The target is the flagellar protein FliT from Burkholderiaceae.

Target sequence: MSQEALARAYELSRTIVAALEAGDWQIAADVSKERAPLLMSLDAGQSEENLAMIREIQAMNAVIIEKAREARDMCSSRFSEARRGIEAARLYRKTQRLR

Starting binder: MKEVIKVQEDFKKDLKYIIENERGDPKFKDILILLYILYTSKLDQIVLDLLDGGIDDKEALDLIEKVRQLVYDSVDEAYNS

Predicted complex (target, then binder):
């Protein structure tokens, strides 16, 4: 039980990383939804073999966090820039009318 | 441990609700999906750190609450940006 859930979580972690690298945000989110209950099903007191795999998953999870943060920041920046451009265009048209 | 897991499960339901109630604007959809991945992965890190003995239950609960505050701030920022 614990070994099967852990091995599946490991495979899903690799899949999430690959999806983020490909820019497939929805796939990454879907696989994250599948992975979470597997991690939550694990008990304390894991064997040394399972602790080693947990540490590998921790390393992949750190990559997932970093890639998601970078992608979120990129999307937020693009959205904020587009919004400021619309507001600037509106202000420019208003001042032209006042001529 | 068990208390931490319950708190995590309740929080992930809130995250799922937020994402599923996203607006129809495609630009918001990507940001909300990425927020889901980011914050669910931060929560998973807390569970993993508990399992390897790197933190105790009190530290885990404190970290979960910090992630919760970050989620609310980030969603609010996305709406208002």

All structures and effects on binding were computed rather than measured, and reflect a prediction model's view of the interface.

## Variant 1

The binder's Glu22 was changed to Met and Gln45 to Arg. Glu22 had no stable contact, while Gln45 hydrogen-bonded to target Asn61. Predicted binding was about the same, so the starting design stayed. Met22 made no contact, and Arg45 lay against target Ile65, apparently an even trade for the hydrogen bond.

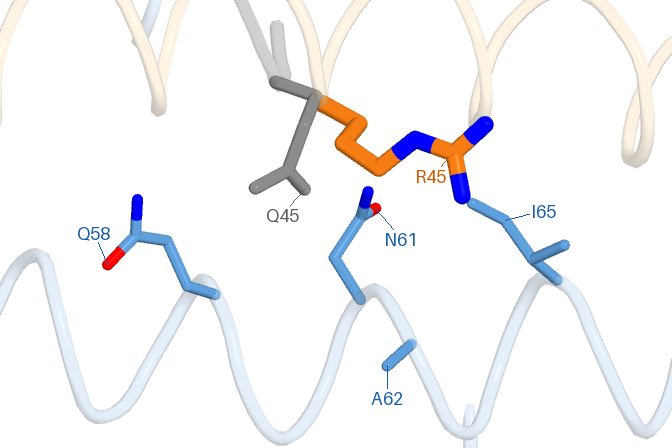
Gln45 (gray) to Arg (orange), with target Gln58, Asn61, Ala62 and Ile65 in blue. In every panel, a dashed line is a polar contact in that particular model; the text counts only contacts that most of the models share.

## Variant 2

Lys12 to Ile and Ile18 to Tyr joined Glu22 to Met and Gln45 to Arg. Lys12 had touched target Ala36 and Met40, and Ile18 nothing steadily. This variant outperformed the start in silico and became the running best. Ile12 kept only Met40, Tyr18 found no partner, and Arg45 again met target Ile65. Given variant 1, the gain probably required Ile12 or Tyr18, though the contacts did not explain it.

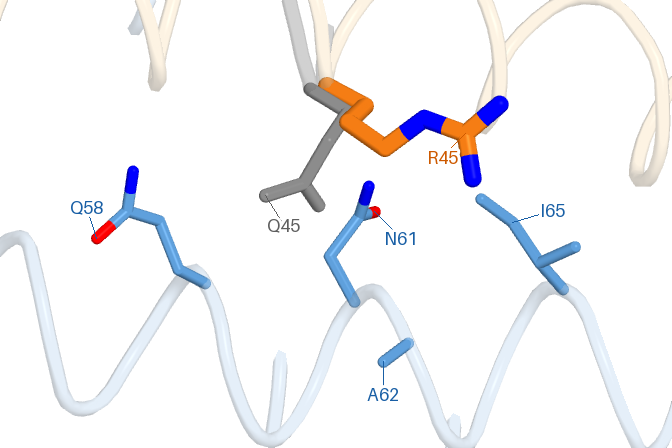
Gln45 to Arg, beside target Asn61 and Ile65.

## Variant 3

Asp30, which rested on target Trp25, was changed to Glu, and the noncontacting Glu77 to Met. The model found binding about as likely, and neither was kept. The longer Glu30 hydrogen-bonded to Trp25 and reached target Cys75, contacts that perhaps only repaid the cost of taking a carboxylate out of water.

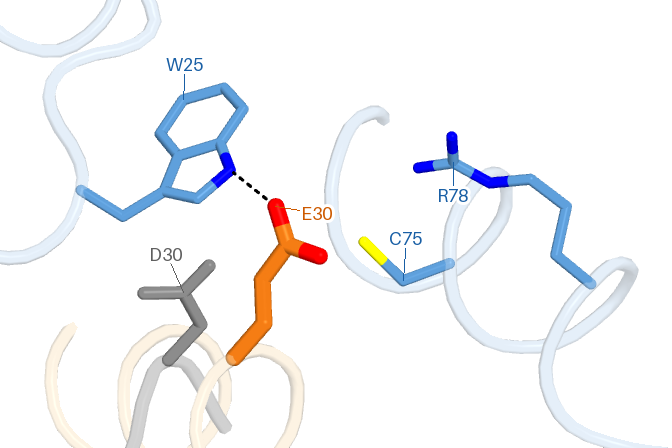
Asp30 to Glu, with target Trp25, Cys75 and Arg78.

## Variant 4

Asp52 to Phe was paired with Ser81 to Trp. Asp52 had formed a salt bridge with target Arg55, while Ser81 had no regular partner. The variant merely matched the running best in silico. Phe52 spread over a target patch including Leu42, Leu51 and Ile54, and Trp81 met target Phe79 and Arg83. Losing the salt bridge and some packing elsewhere may have offset these additions.

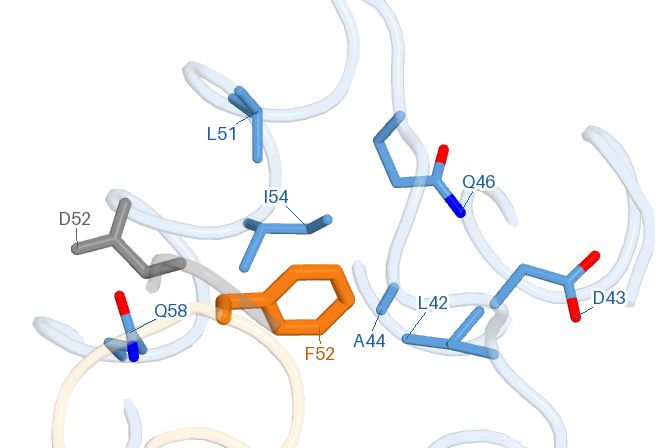
Asp52 to Phe, near target Leu42, Leu51 and Ile54.

## Variant 5

Leu48, seated among target Leu39, Ile57, Gln58 and Asn61, was changed to Met, and the noncontacting Ser74 to Asn. Predicted binding held level, and the pair was dropped. Met48 kept those neighbors and added target Ile54, suggesting that either hydrophobic side chain could fill the site.

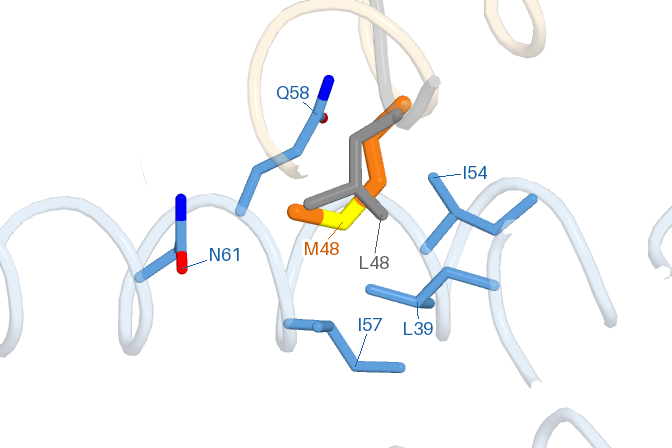
Leu48 to Met, among target Leu39, Ile54, Ile57, Gln58 and Asn61.

## Variant 6

Met1 to Ala came with Ser41 to Phe. Met1 had touched target Ala44, while Ser41 lay against target Ile65 and shared a backbone hydrogen bond with Asn61. The changes were predicted to weaken binding and were discarded. Ala1 lost its contact, whereas Phe41 added target Ile16, Ser32, Arg35 and Ile64. The ring may have crowded a close approach between helices, although the loss of Met1 could also have mattered.

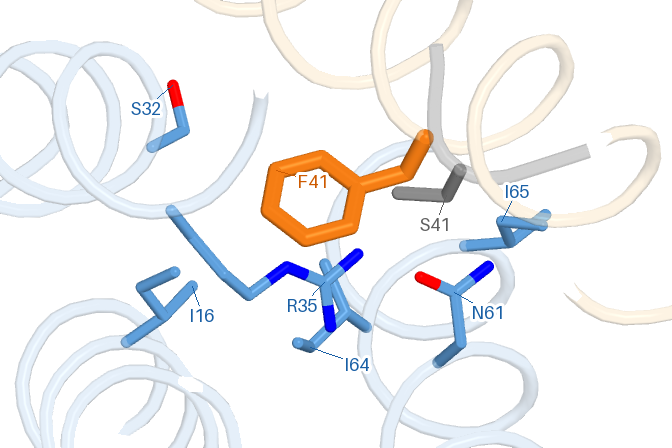
Ser41 to Phe, with target Ile16, Ser32, Arg35, Asn61, Ile64 and Ile65.

## Variant 7

Leu34, which touched target Trp25, Ala71 and Arg72, was changed to Lys, and Asp52, the partner of target Arg55, to Asn. By the model, this variant was more likely to bind, and it became the running best. Lys34 retained Trp25 and Ala71, and Asn52 hydrogen-bonded to target Gln58. Binder Asp14 and Tyr18 also reached target Arg93, so the benefit may have been indirect.

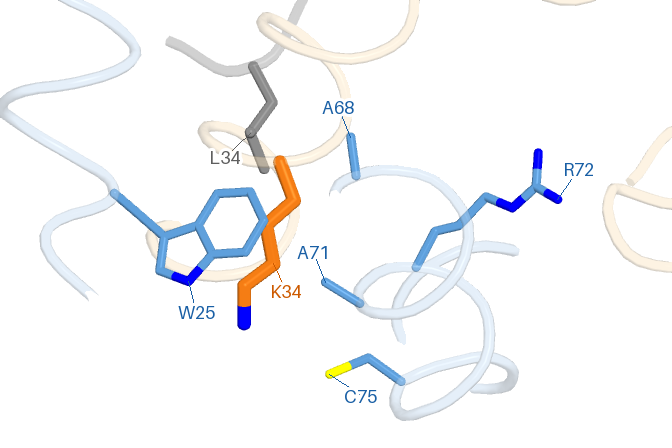
Leu34 to Lys, beside target Trp25, Ala71 and Arg72.

## Variant 8

Gln8 to Tyr accompanied Ile64 to Val. Gln8 had leaned on target Met40, and Ile64 had no lasting contact. The variant outperformed the running best by a wide margin in silico and replaced it. Tyr8 made no steady contact and Val64 only grazed Met40, but the binder shifted. Its first helix released Met40, Asp14 formed a salt bridge with target Arg72, and Tyr18 lay against that arginine while hydrogen-bonding to target Ser76. This repositioning probably mattered more than any direct contact by either new side chain.

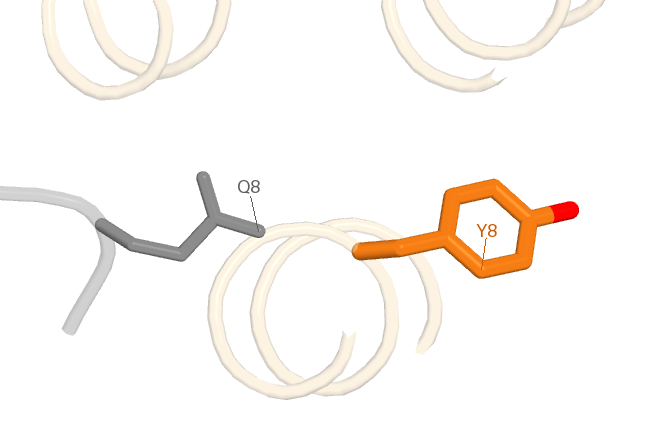
Gln8 to Tyr, with the old binder laid onto the new pose and no target residue near enough to draw.

## Variant 9

Tyr18 was changed to Thr and Lys34 back to Leu. Tyr18 had engaged target Arg72 and Ser76, and Lys34 target Trp25 and Ala71. Predicted binding scarcely moved, and the running best stood. Thr18 lost both partners, but Leu34 reached Arg72 and binder Met22 reached Ser76, possibly compensating.

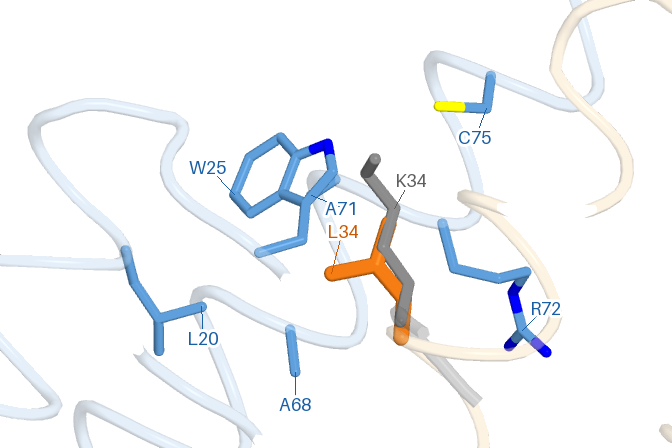
Lys34 to Leu, with target Trp25, Ala71 and Arg72.

## Variant 10

Tyr36, resting on target Ala29, was changed to Val, and Asn52, hydrogen-bonded to target Arg55, to Asp. The pair made little difference in silico and was set aside. Val36 lost contact, while Asp52 restored the salt bridge to Arg55. The effects may have canceled, or both been small.

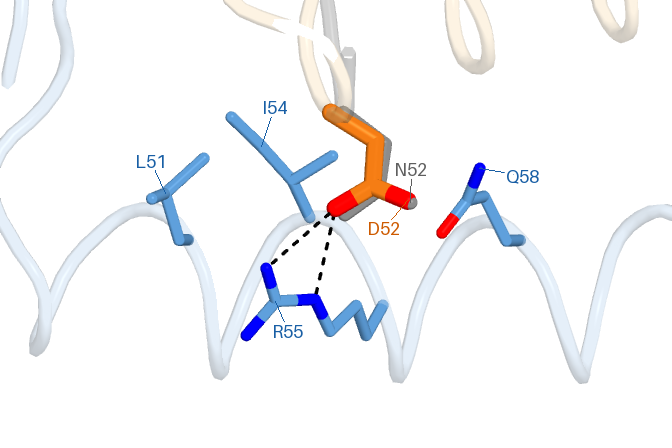
Asn52 to Asp, beside target Arg55 and Gln58.

## Variant 11

This variant combined Lys34 to Gln, Leu35 to Glu, Asp44 to Glu and Arg68 to Ile. On the target, Lys34 had touched Trp25 and Ala71, Leu35 had met Arg72, Asp44 had paired with Arg35, and Arg68 had rested on Ala36. By the model, binding became far less likely, and all four were discarded.

Gln34 and Glu44 kept the old partners, but Glu35 only brushed Arg72 and Ile68 lost contact. The binder shifted, breaking the links from Asp14 and Tyr18 to target Arg72 and Ser76. That loss was a plausible cause, though no single change could be blamed.

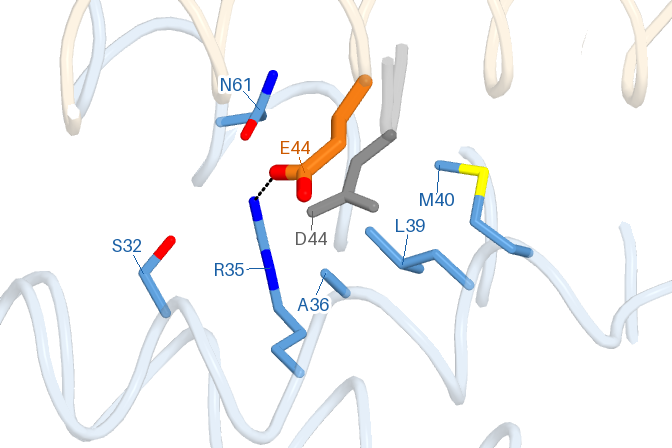
Asp44 to Glu, near target Arg35, Ala36 and Leu39.

## Variant 12

Tyr18, hydrogen-bonded to target Ser76 and the Arg72 backbone, was changed to Phe, and Asn21, touching target Phe79, to Tyr. Predicted binding was similar, so neither was adopted. Phe18 lost the hydrogen bonds but still packed there, and Tyr21 added a hydrogen bond to target Arg83. The hydroxyl at position 18 seemed dispensable, at least alongside Tyr21.

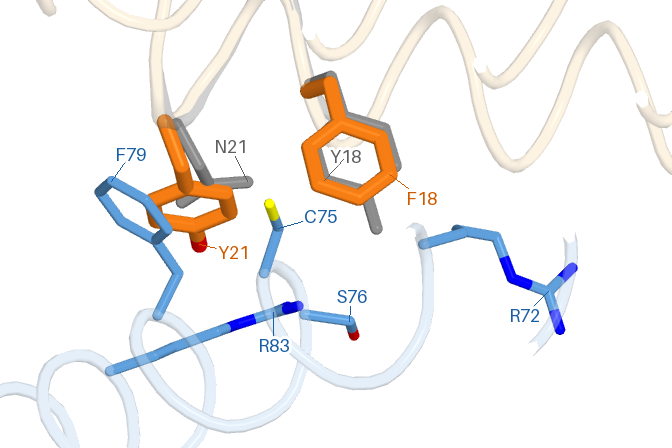
Tyr18 to Phe and Asn21 to Tyr, with target Arg72, Ser76, Phe79 and Arg83.

## Variant 13

Arg45 to Met was combined with Leu51 to Phe. Arg45 had lain on target Ile65, and Leu51 on target Leu42 and Ile54. The pair was predicted to weaken binding greatly and was dropped. Met45 gained neighbors, while Phe51 exchanged Ile54 for target Asp43. The binder moved, again separating Asp14 and Tyr18 from target Arg72. A poorly fitting ring or the lost positive charge might have caused the shift.

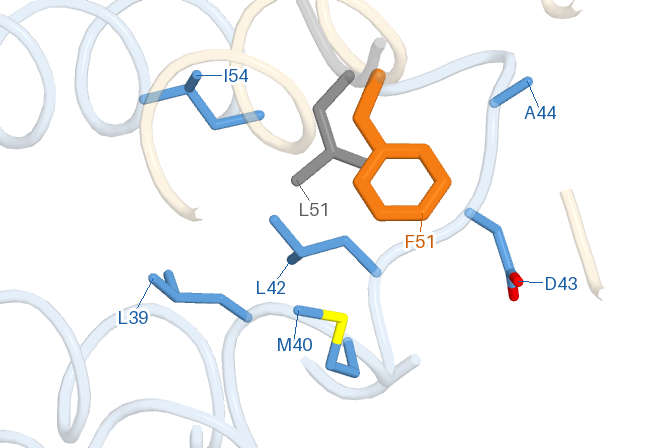
Leu51 to Phe, near target Leu42, Asp43 and Ile54.

## Variant 14

Tyr17, which skimmed target Ser76, Phe79 and Ser80, was changed to His, and Tyr72, hydrogen-bonded to target Lys33, to Ala. The variant performed comparably in silico and was not retained. Neither new residue held a contact, suggesting that both tyrosines were peripheral.

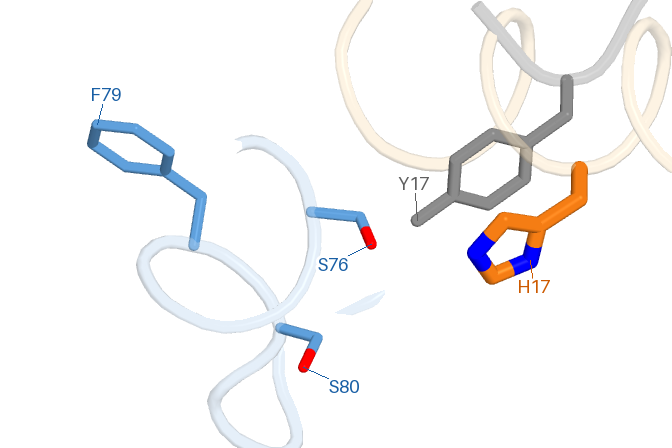
Tyr17 to His, with target Ser76, Phe79 and Ser80.

## Variant 15

Ile37, lying against target Trp25, Ala28 and Ala29, was changed to Val, and Arg45, on target Ile65, back to Gln. Binding was about equally likely by the model, leaving the running best in place. Both residues kept their neighbors, which probably explained the tolerance, and Gln45 regained its hydrogen bond to target Asn61. Position 45 thus appeared not to need a charge.

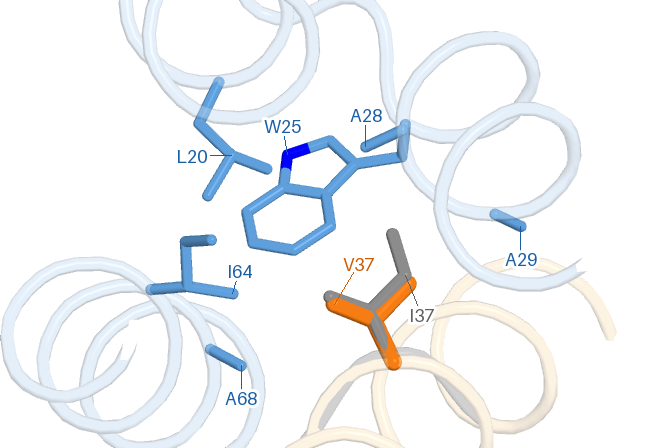
Ile37 to Val, against target Trp25, Ala28 and Ala29.

## Variant 16

Ser41, beside target Asn61 and Ile65, was changed to Val, and Tyr72, on target Lys33, to Trp. With predicted binding essentially unchanged, neither was kept. Val41 preserved the backbone hydrogen bond and added target Ile64, while Trp72 touched Lys33 without hydrogen-bonding. Position 41 apparently had room for a small hydrophobic group.

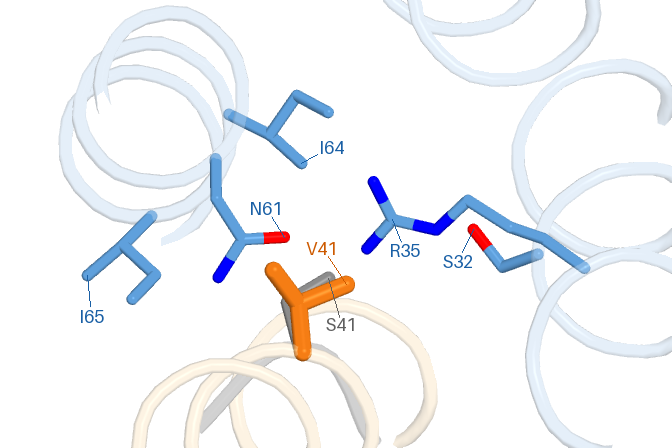
Ser41 to Val, with target Asn61, Ile64 and Ile65.

## Variant 17

Met22 to Phe accompanied Leu48 to Met. Met22 had touched target Cys75 and Phe79, and Leu48 the site around target Leu39 and Ile57. The result was a near tie in silico, and the running best remained. Phe22 moved to target Ser76, while Met48 retained leucine's neighbors, again appearing to be an adequate substitute.

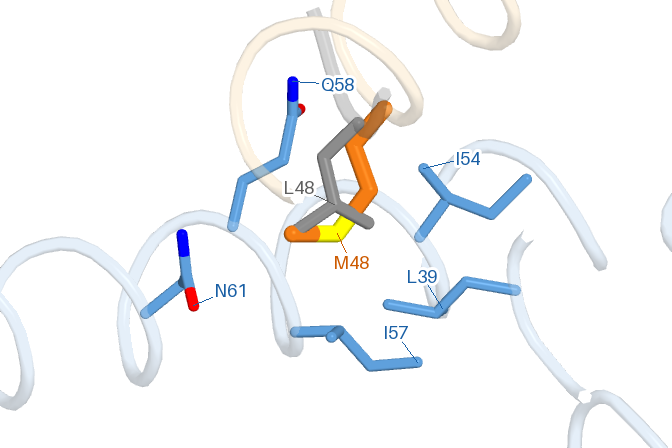
Leu48 to Met, beside target Leu39, Ile57, Gln58 and Asn61.

## Variant 18

Lys34, on target Trp25 and Ala71, was returned to Leu, and Asn52, bonded to target Arg55, to Asp. The model found binding about as likely as before, and the reversal was not adopted. Leu34 added target Arg72, and Asp52 recovered its salt bridge. The advantage in variant 7 may therefore have depended on the earlier pose.

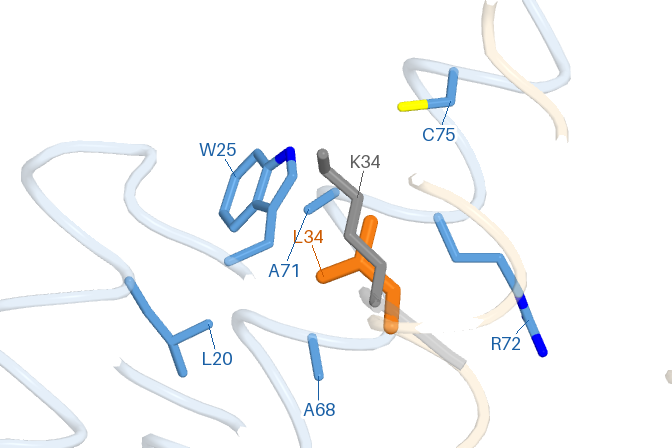
Lys34 to Leu, among target Trp25, Ala68, Ala71 and Arg72.

## The resulting design

Variant 8 was the best overall, and by the model was far more likely to bind than the start. It carried Gln8 to Tyr, Lys12 to Ile, Ile18 to Tyr, Glu22 to Met, Leu34 to Lys, Gln45 to Arg, Asp52 to Asn and Ile64 to Val.

Final binder: MKEVIKVYEDFIKDLKYYIENMRGDPKFKDILIKLYILYTSKLDRIVLDLLNGGIDDKEALDLVEKVRQLVYDSVDEAYNS

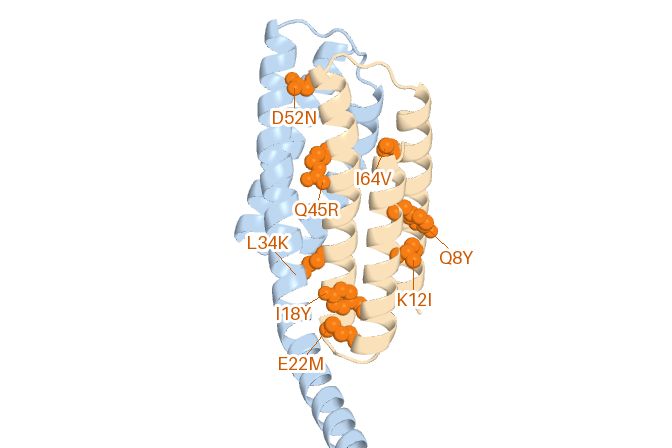
The final complex, with the target pale blue, the binder pale orange and side chains that differ from the start as orange spheres.

The predictions favored a binder whose second helix laid aliphatic side chains along FliT: Ile or Val at 37 against target Trp25, Leu38 against target Ile65 and Ala68, Leu or Met at 48 by target Leu39 and Ile57, and Leu51 against target Leu42 and Ile54. A small residue suited position 41, and Asp44 paired with target Arg35. In the preferred pose, the first helix brought Asp14 and Tyr18 to target Arg72, although Tyr18 was replaceable when other contacts formed nearby. Binder positions 34, 52 and 72 tolerated varied chemistry.

The predictions disfavored variants with Phe at 41, with Met at 45 and Phe at 51, or with Glu at 35 and Ile at 68, though none of these changes was tested alone. Extra contacts often brought no predicted gain, and both of the largest losses came with shifts that pulled the first helix's contacts away from target Arg72.